# Substitutions in a minibinder against an SDR family oxidoreductase

The target was an SDR family NAD(P)-dependent oxidoreductase from Gammaproteobacteria.

Target sequence: MPRYALITGASSGIGLALAEALARRGRALILVARQRDALESIAYELAQRFGVEVLCRTCDLSEPLQLSGLLHELEQGERQIDL

Starting binder sequence: GPSPDDEPYEVEILALDEEVLRFRARSLRSGRVIDVRIDLRSGRVEVSGSSPYDFQLLRTKKGRNALIHARPRQ

This is the structural model for those sequences.
């Protein structure tokens, strides 16, 4: 089971750049941002370039309950989320 | 002009193991360099230089999940 790095703000800026750096190192990713379409395009491109699994989740990061709900959902799954 | 959230960066991972994530982010627009060290056990974040972002390690209740939350500084 791969280890997934979860990156917020992943559709632009430092978040996107960090996601790319981790994918280049072979890490599977979970990308989080508000806009699904932008994330899905990025996820497809990173997966193609680096051969890693890239998953997307949408979340309004300004809303603490949405972020805590996302973390709770991910914790219930079987995936190993770890750097 | 574009917002700080849209500013393109390149990131180099300087170290990544069970104890630490260190990375260097460089703005492709301004050339600003930000070095970040995150202690993966405690969640302590050290940032060198002036950064337009805050960084935060998020953990699940099991304490094993490492999450990077980069948020523009107010």
């Amino acid at each position: 089971m791969p280890r997934y790095a979860l990156i917020t703000g992943a559709s632009s800026g430092i978040g996107l750049a960090l996601a790319e750096a981790l994918a280049r190192r072979g890490r599977a990713l979970i990308l989080v941002a508000r806009q699904r379409d932008a994330l899905e395009s990025i996820a497809y491109e990173l997966a193609q370039r680096f051969g890693v699994e890239v998953l997307c989740r949408t979340c309004d990061l300004s809303e603490p309950l949405q972020l805590s709900g996302l973390l709770h959902e991910l914790e219930q799954g079987e995936r190993q989320i770890d750097l | 002009g574009p917002s700080p959230d849209d500013e393109p960066y390149e990131v180099e991972i300087l170290a990544l193991d069970e104890e630490v994530l260190r990375f260097r982010a460089r703005s492709l627009r301004s050339g600003r360099v930000i070095d970040v060290r995150i202690d993966l056990r405690s969640g302590r974040v050290e940032v060198s230089g002036s950064s337009p972002y805050d960084f935060q390690l998020l953990r699940t209740k099991k304490g094993r999940n490492a999450l990077i939350h980069a948020r523009p500084r107010q």

All structures and effects on binding described here were predicted by computation rather than measured.

## G1Q, A66F, L67I and H69V

Binder substitutions G1Q, A66F, L67I and H69V were predicted to destabilize the complex relative to the starting baseline. In the binder's last strand, F66 gained backbone pairing with target Y4 and L6, while I67 exchanged target L71 for L74. Nonpolar V69 lost histidine's hydrogen bond to target T8, one possible cost.

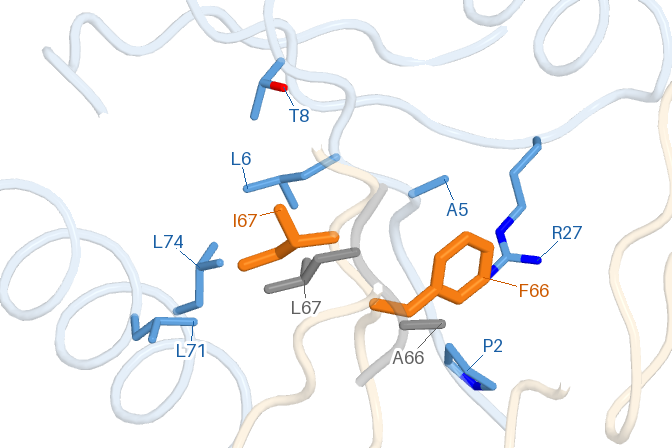
A66F and L67I near target L6, R27, L71 and L74, with old side chains gray, new ones orange and target residues blue. Throughout, dashed lines are the polar contacts of just the one model drawn; a bond that most other predictions lack is treated as absent in the text.

## D5E, K61P and L67A

Combining D5E, K61P and L67A left predicted stability about the same. Binder E5 added a backbone bond to target G13, and the smaller A67 lost target L71. P61 gave up a backbone bond to target E75, but binder T60 gained a hydrogen bond there, perhaps compensating.

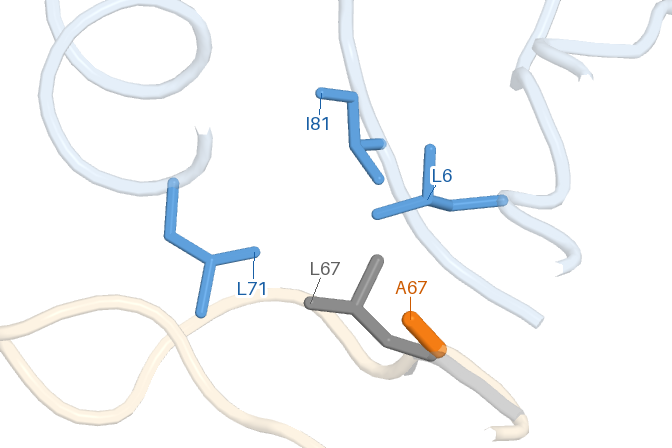
L67A near target L6, L71 and I81.

## A25M, N65V, I68W and H69W

The candidate carrying A25M, N65V, I68W and H69W was predicted to destabilize the complex greatly. Binder position 68 lost its backbone pairing with target L6 and T8, and position 69 lost all steady contact. Two bulky tryptophans may have pushed the strand out of place.

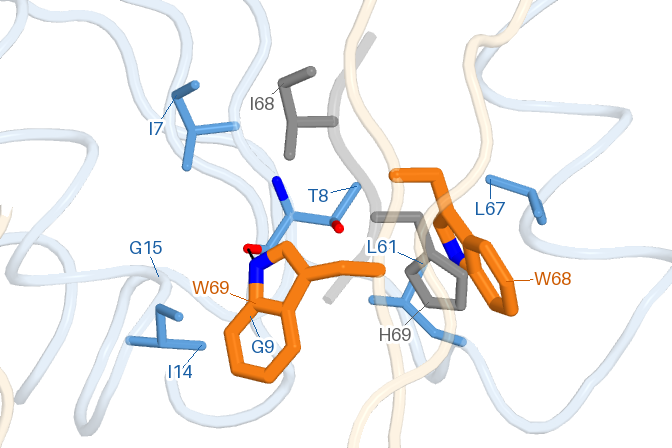
I68W and H69W near target I7, T8 and L61.

## F23K, F55Y, L57M and I68A

For F23K, F55Y, L57M and I68A, the prediction was severe destabilization. No reliable bound arrangement emerged, so the new contacts were unknown. Binder F23 and I68 had both rested against target L18, and adding charge while removing bulk plausibly spoiled that hydrophobic patch.

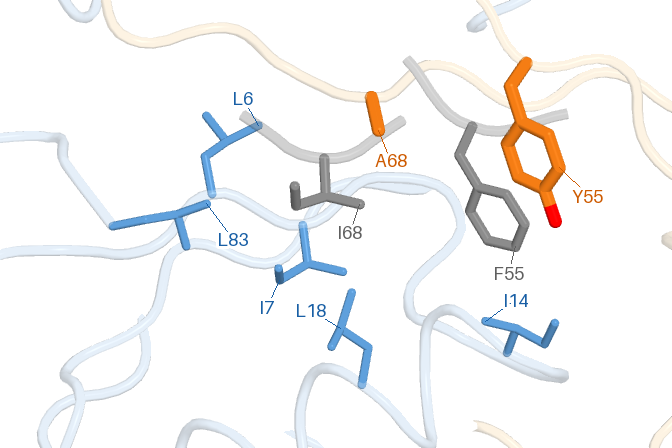
I68A and F55Y, laid onto the baseline pose, near target I7, I14 and L18.

## E7Q, L40I, N65H and I68V

Together, E7Q, L40I, N65H and I68V were predicted to be roughly neutral. Binder V68 lost side-chain packing and its pairing with target L6, but stayed paired with target T8. New contacts, from Q7 to target G13 and H65 to target I81, may have offset this.

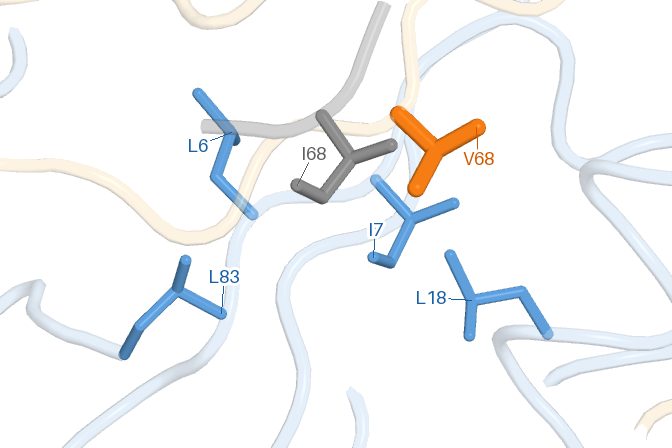
I68V near target L6, I7, L18 and L83.

## K61P, A66P and A70I

Substitutions K61P, A66P and A70I were predicted to stabilize the complex, and all entered the baseline. Where alanine had made little contact, binder I70 reached the hydrophobic target I14 and formed a backbone bond to target T8. P66 met target D82, while T60 and P61 settled against target L71 and E75. Added packing and proline's rigidity may both have helped, although K61P had appeared in a neutral candidate.

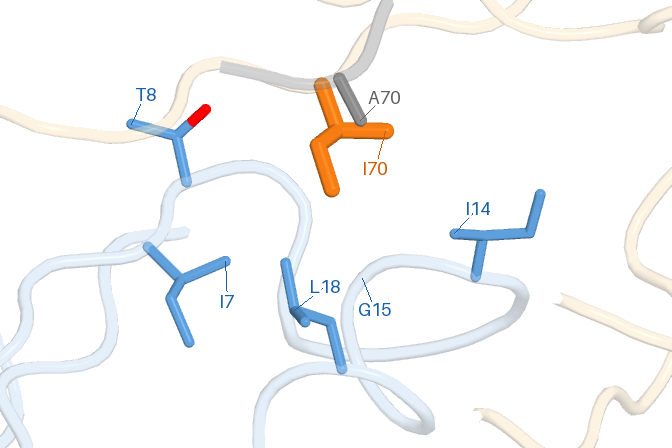
A70I near target T8, I14 and L18.

## D5E, L16F and E18D

Introducing D5E, L16F and E18D destabilized the modelled complex. Binder F16 moved from target L83 to L22 and R27, and D18 formed a salt bridge with target R3. Losses elsewhere, including binder T60's hydrogen bond to target E75, may have outweighed these gains.

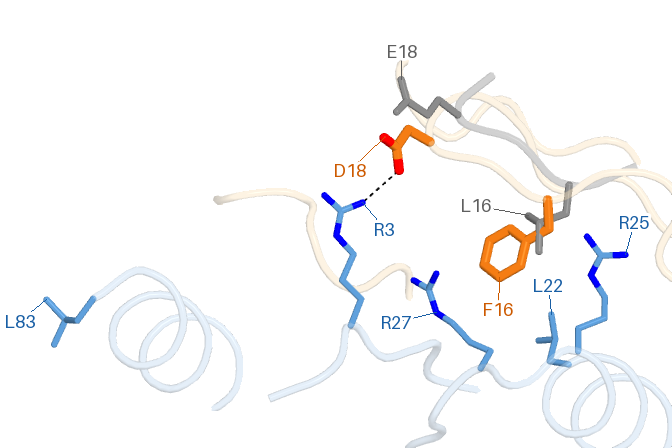
L16F and E18D near target R3, L22, R27 and L83.

## D5E, L16F and L67A

With D5E, L16F and L67A, predicted stability was essentially unchanged. Binder F16 again reached target L22 and R27, this time keeping L83, while A67 lost target L71. The comparison suggested E18D as the previous liability, though L67A also differed.

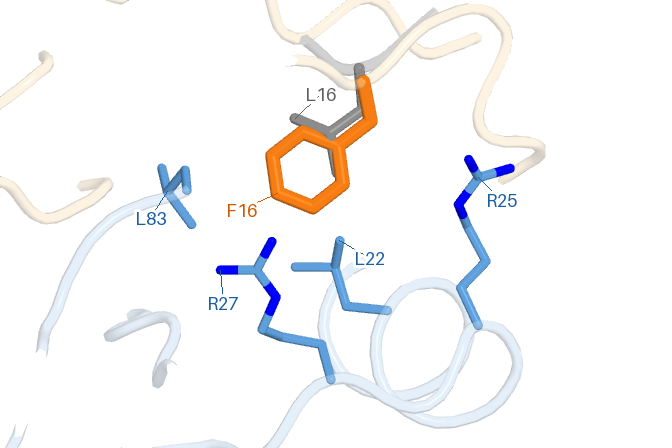
L16F near target L22, R27 and L83.

## L16V, T60N and H69L

The combination of L16V, T60N and H69L was predicted to destabilize the complex strongly. Binder N60 lost threonine's hold on target L71, L74 and E75, and the shorter V16 left target L83. L69 lay against target T8 but lacked a side-chain group for hydrogen bonding. Any of these could have contributed.

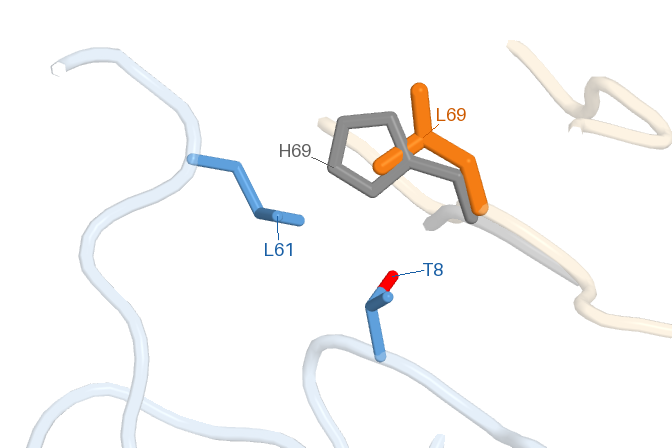
H69L near target T8 and L61.

## T60S, K62S, N65V and I68L

The candidate with T60S, K62S, N65V and I68L was predicted to stabilize the complex and became the baseline. Both serines hydrogen-bonded to target E75, their small hydroxyl side chains plausibly suiting its carboxylate. Binder V65 traded a hydrogen bond for broader packing across target L74, E75 and I81. L68 left target L83 but preserved the strand pairing. No substitution was tested alone.

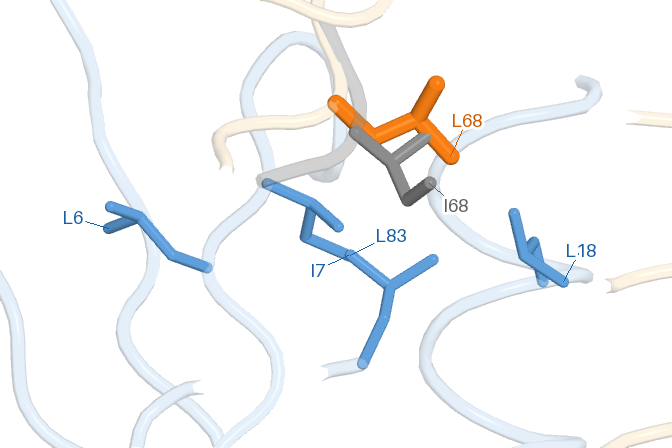
I68L near target L6, I7, L18 and L83.

## L16Q, L58Y and S62N

Adding L16Q, L58Y and S62N made little difference to predicted stability. Binder Q16 replaced contact with target R27 by a hydrogen bond to target R25, Y58 reached target L61 and L67, and N62 still bonded to target E75. These positions appeared to accept alternatives.

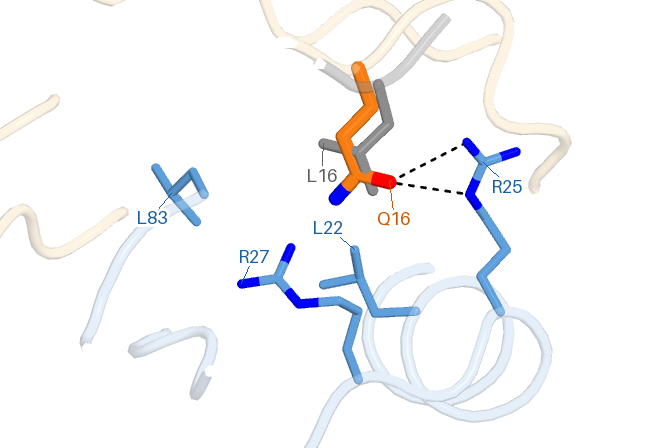
L16Q near target R25 and R27.

## Y9L, I13M, L16E and I34W

Substituting Y9L, I13M, L16E and I34W was predicted to destabilize the complex. Binder E16 formed salt bridges with target R25 and R27, and M13 and W34 added packing. However, L9 lost target G13 and L68 lost its pairing with target L6, suggesting a poorer overall fit.

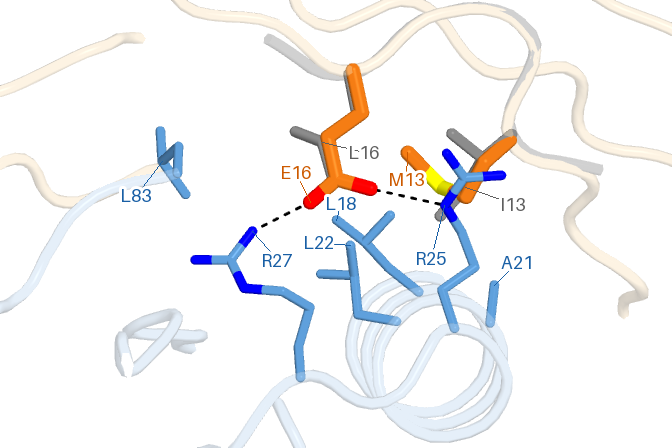
I13M and L16E near target L18, L22, R25 and R27.

## Y9F, F55Y and I70K

With Y9F, F55Y and I70K, the modelled complex was destabilized. Binder F9 kept tyrosine's contacts and K70 gained a hydrogen bond to target G9, but Y55 only grazed target I14, where phenylalanine had packed. Its hydroxyl may have suited that nonpolar surface poorly.

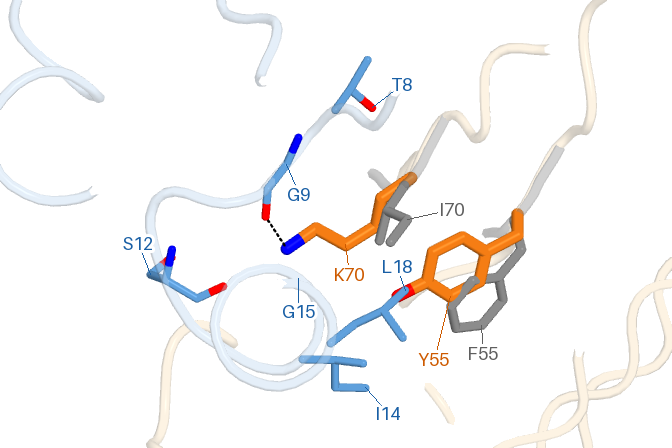
I70K and F55Y near target G9, I14 and G15.

## V11I, F23H and R64Y

For V11I, F23H and R64Y, destabilization was predicted. All three binder positions kept their partners, so the contacts offered little explanation. Histidine's polarity beside target L18 was one possible cause.

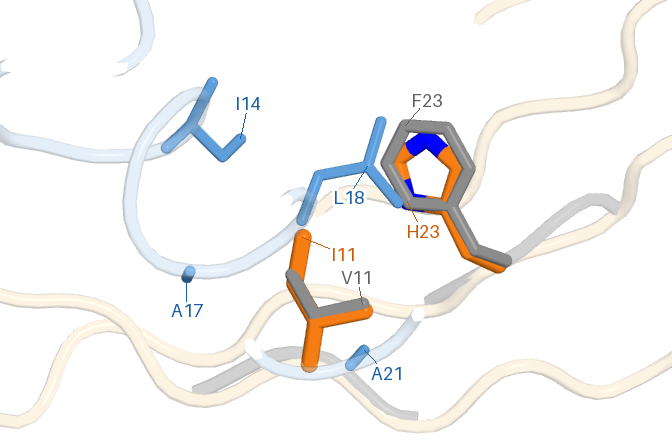
V11I and F23H near target A17, L18 and A21.

## E7N, E10S, L21A and I70Y

The set E7N, E10S, L21A and I70Y was predicted to destabilize the complex. Binder Y70 gained hydrogen bonds to target G9 and G15, but binder D5 and Y53 lost theirs to target S12 and I14. A21 still met target L83, presumably burying less surface than leucine.

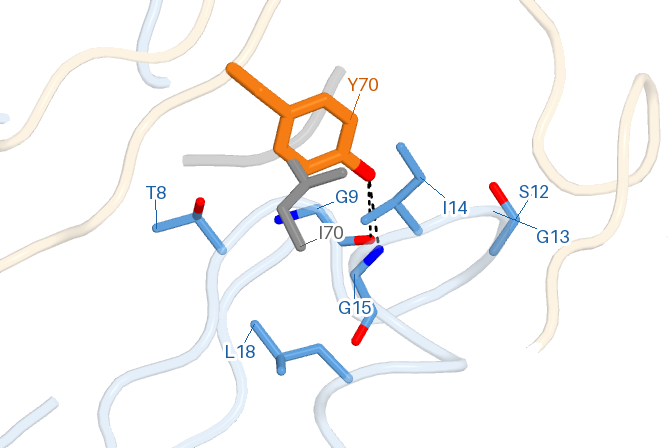
I70Y near target G9, I14 and G15.

## E10W, V11E, R59E and S62N

Combining E10W, V11E, R59E and S62N greatly destabilized the predicted complex. Binder W10 gained contact with target R24, while E11 lost target A21 and placed a carboxylate against target A17 and L18. Despite a new hydrogen bond there, burying that charge was a likely cost.

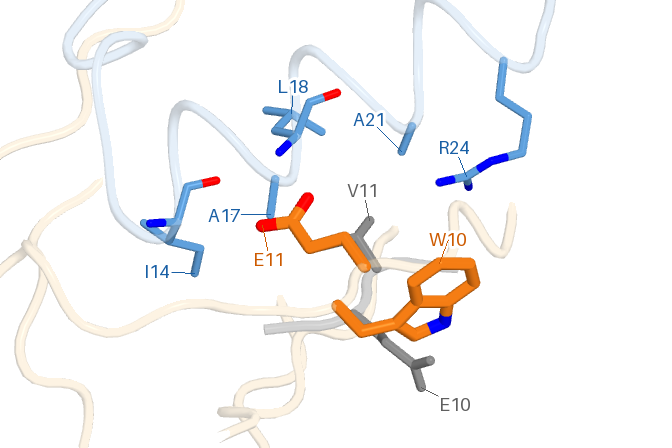
V11E and E10W near target A17, L18, A21 and R24.

## L21S, V65Y and L68P

Substitutions L21S, V65Y and L68P were predicted to destabilize the complex severely. Binder P68 kept a bond to target T8 but lost the strand pairing, consistent with proline's missing amide hydrogen. Y65 lost target L74, and S21 set a polar group against target L83.

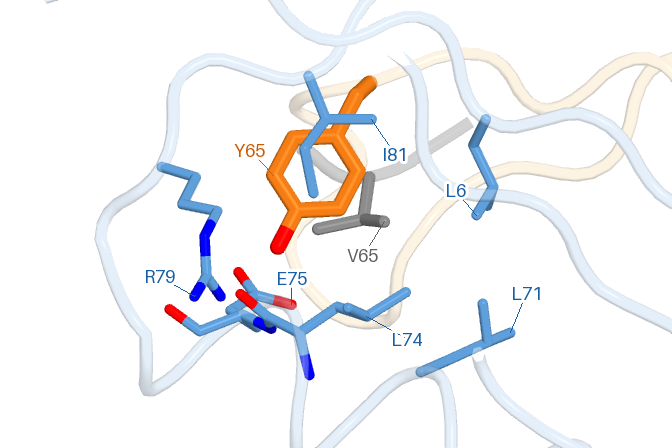
V65Y near target L74, E75 and I81.

## Final design and target preferences

The best design carried T60S, K61P, K62S, N65V, A66P, I68L and A70I. Its interface was modelled with confidence, and its complex was predicted to be far more stable than the starting one.

Final binder sequence: GPSPDDEPYEVEILALDEEVLRFRARSLRSGRVIDVRIDLRSGRVEVSGSSPYDFQLLRSPSGRVPLLHIRPRQ

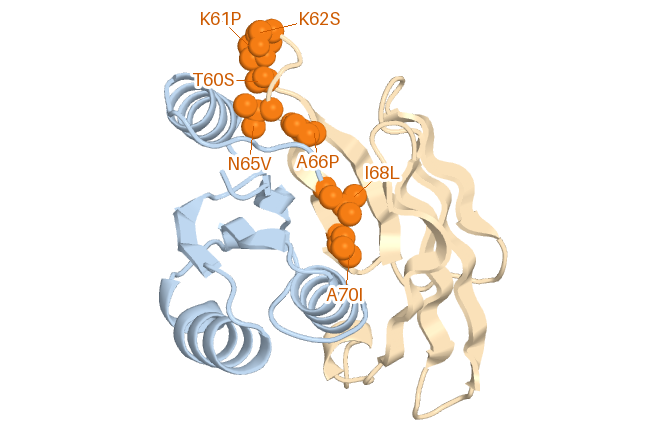
The final complex, with the target pale blue, the binder pale orange and side chains that differ from the start as orange spheres.

The predictions favored a binder strand paired with target L6 and T8, with a medium aliphatic residue at binder position 68, hydrogen-bonding histidine at 69 and isoleucine at 70. They also favored binder Y9, V11, I13, F23 and F55 covering the target helix around I14, L18 and A21. Near target E75, the preferred binder loop had small hydroxyl side chains at 60 and 62 and valine at 65, alongside prolines at 61 and 66.

Binder positions 16 and 67 tolerated some variety. Although substitutions were only tested in groups, the predictions argued against charged or polar residues at binder positions 11 and 23, tyrosine at 55, shrinking L21, tryptophan or proline at 68, and replacing H69.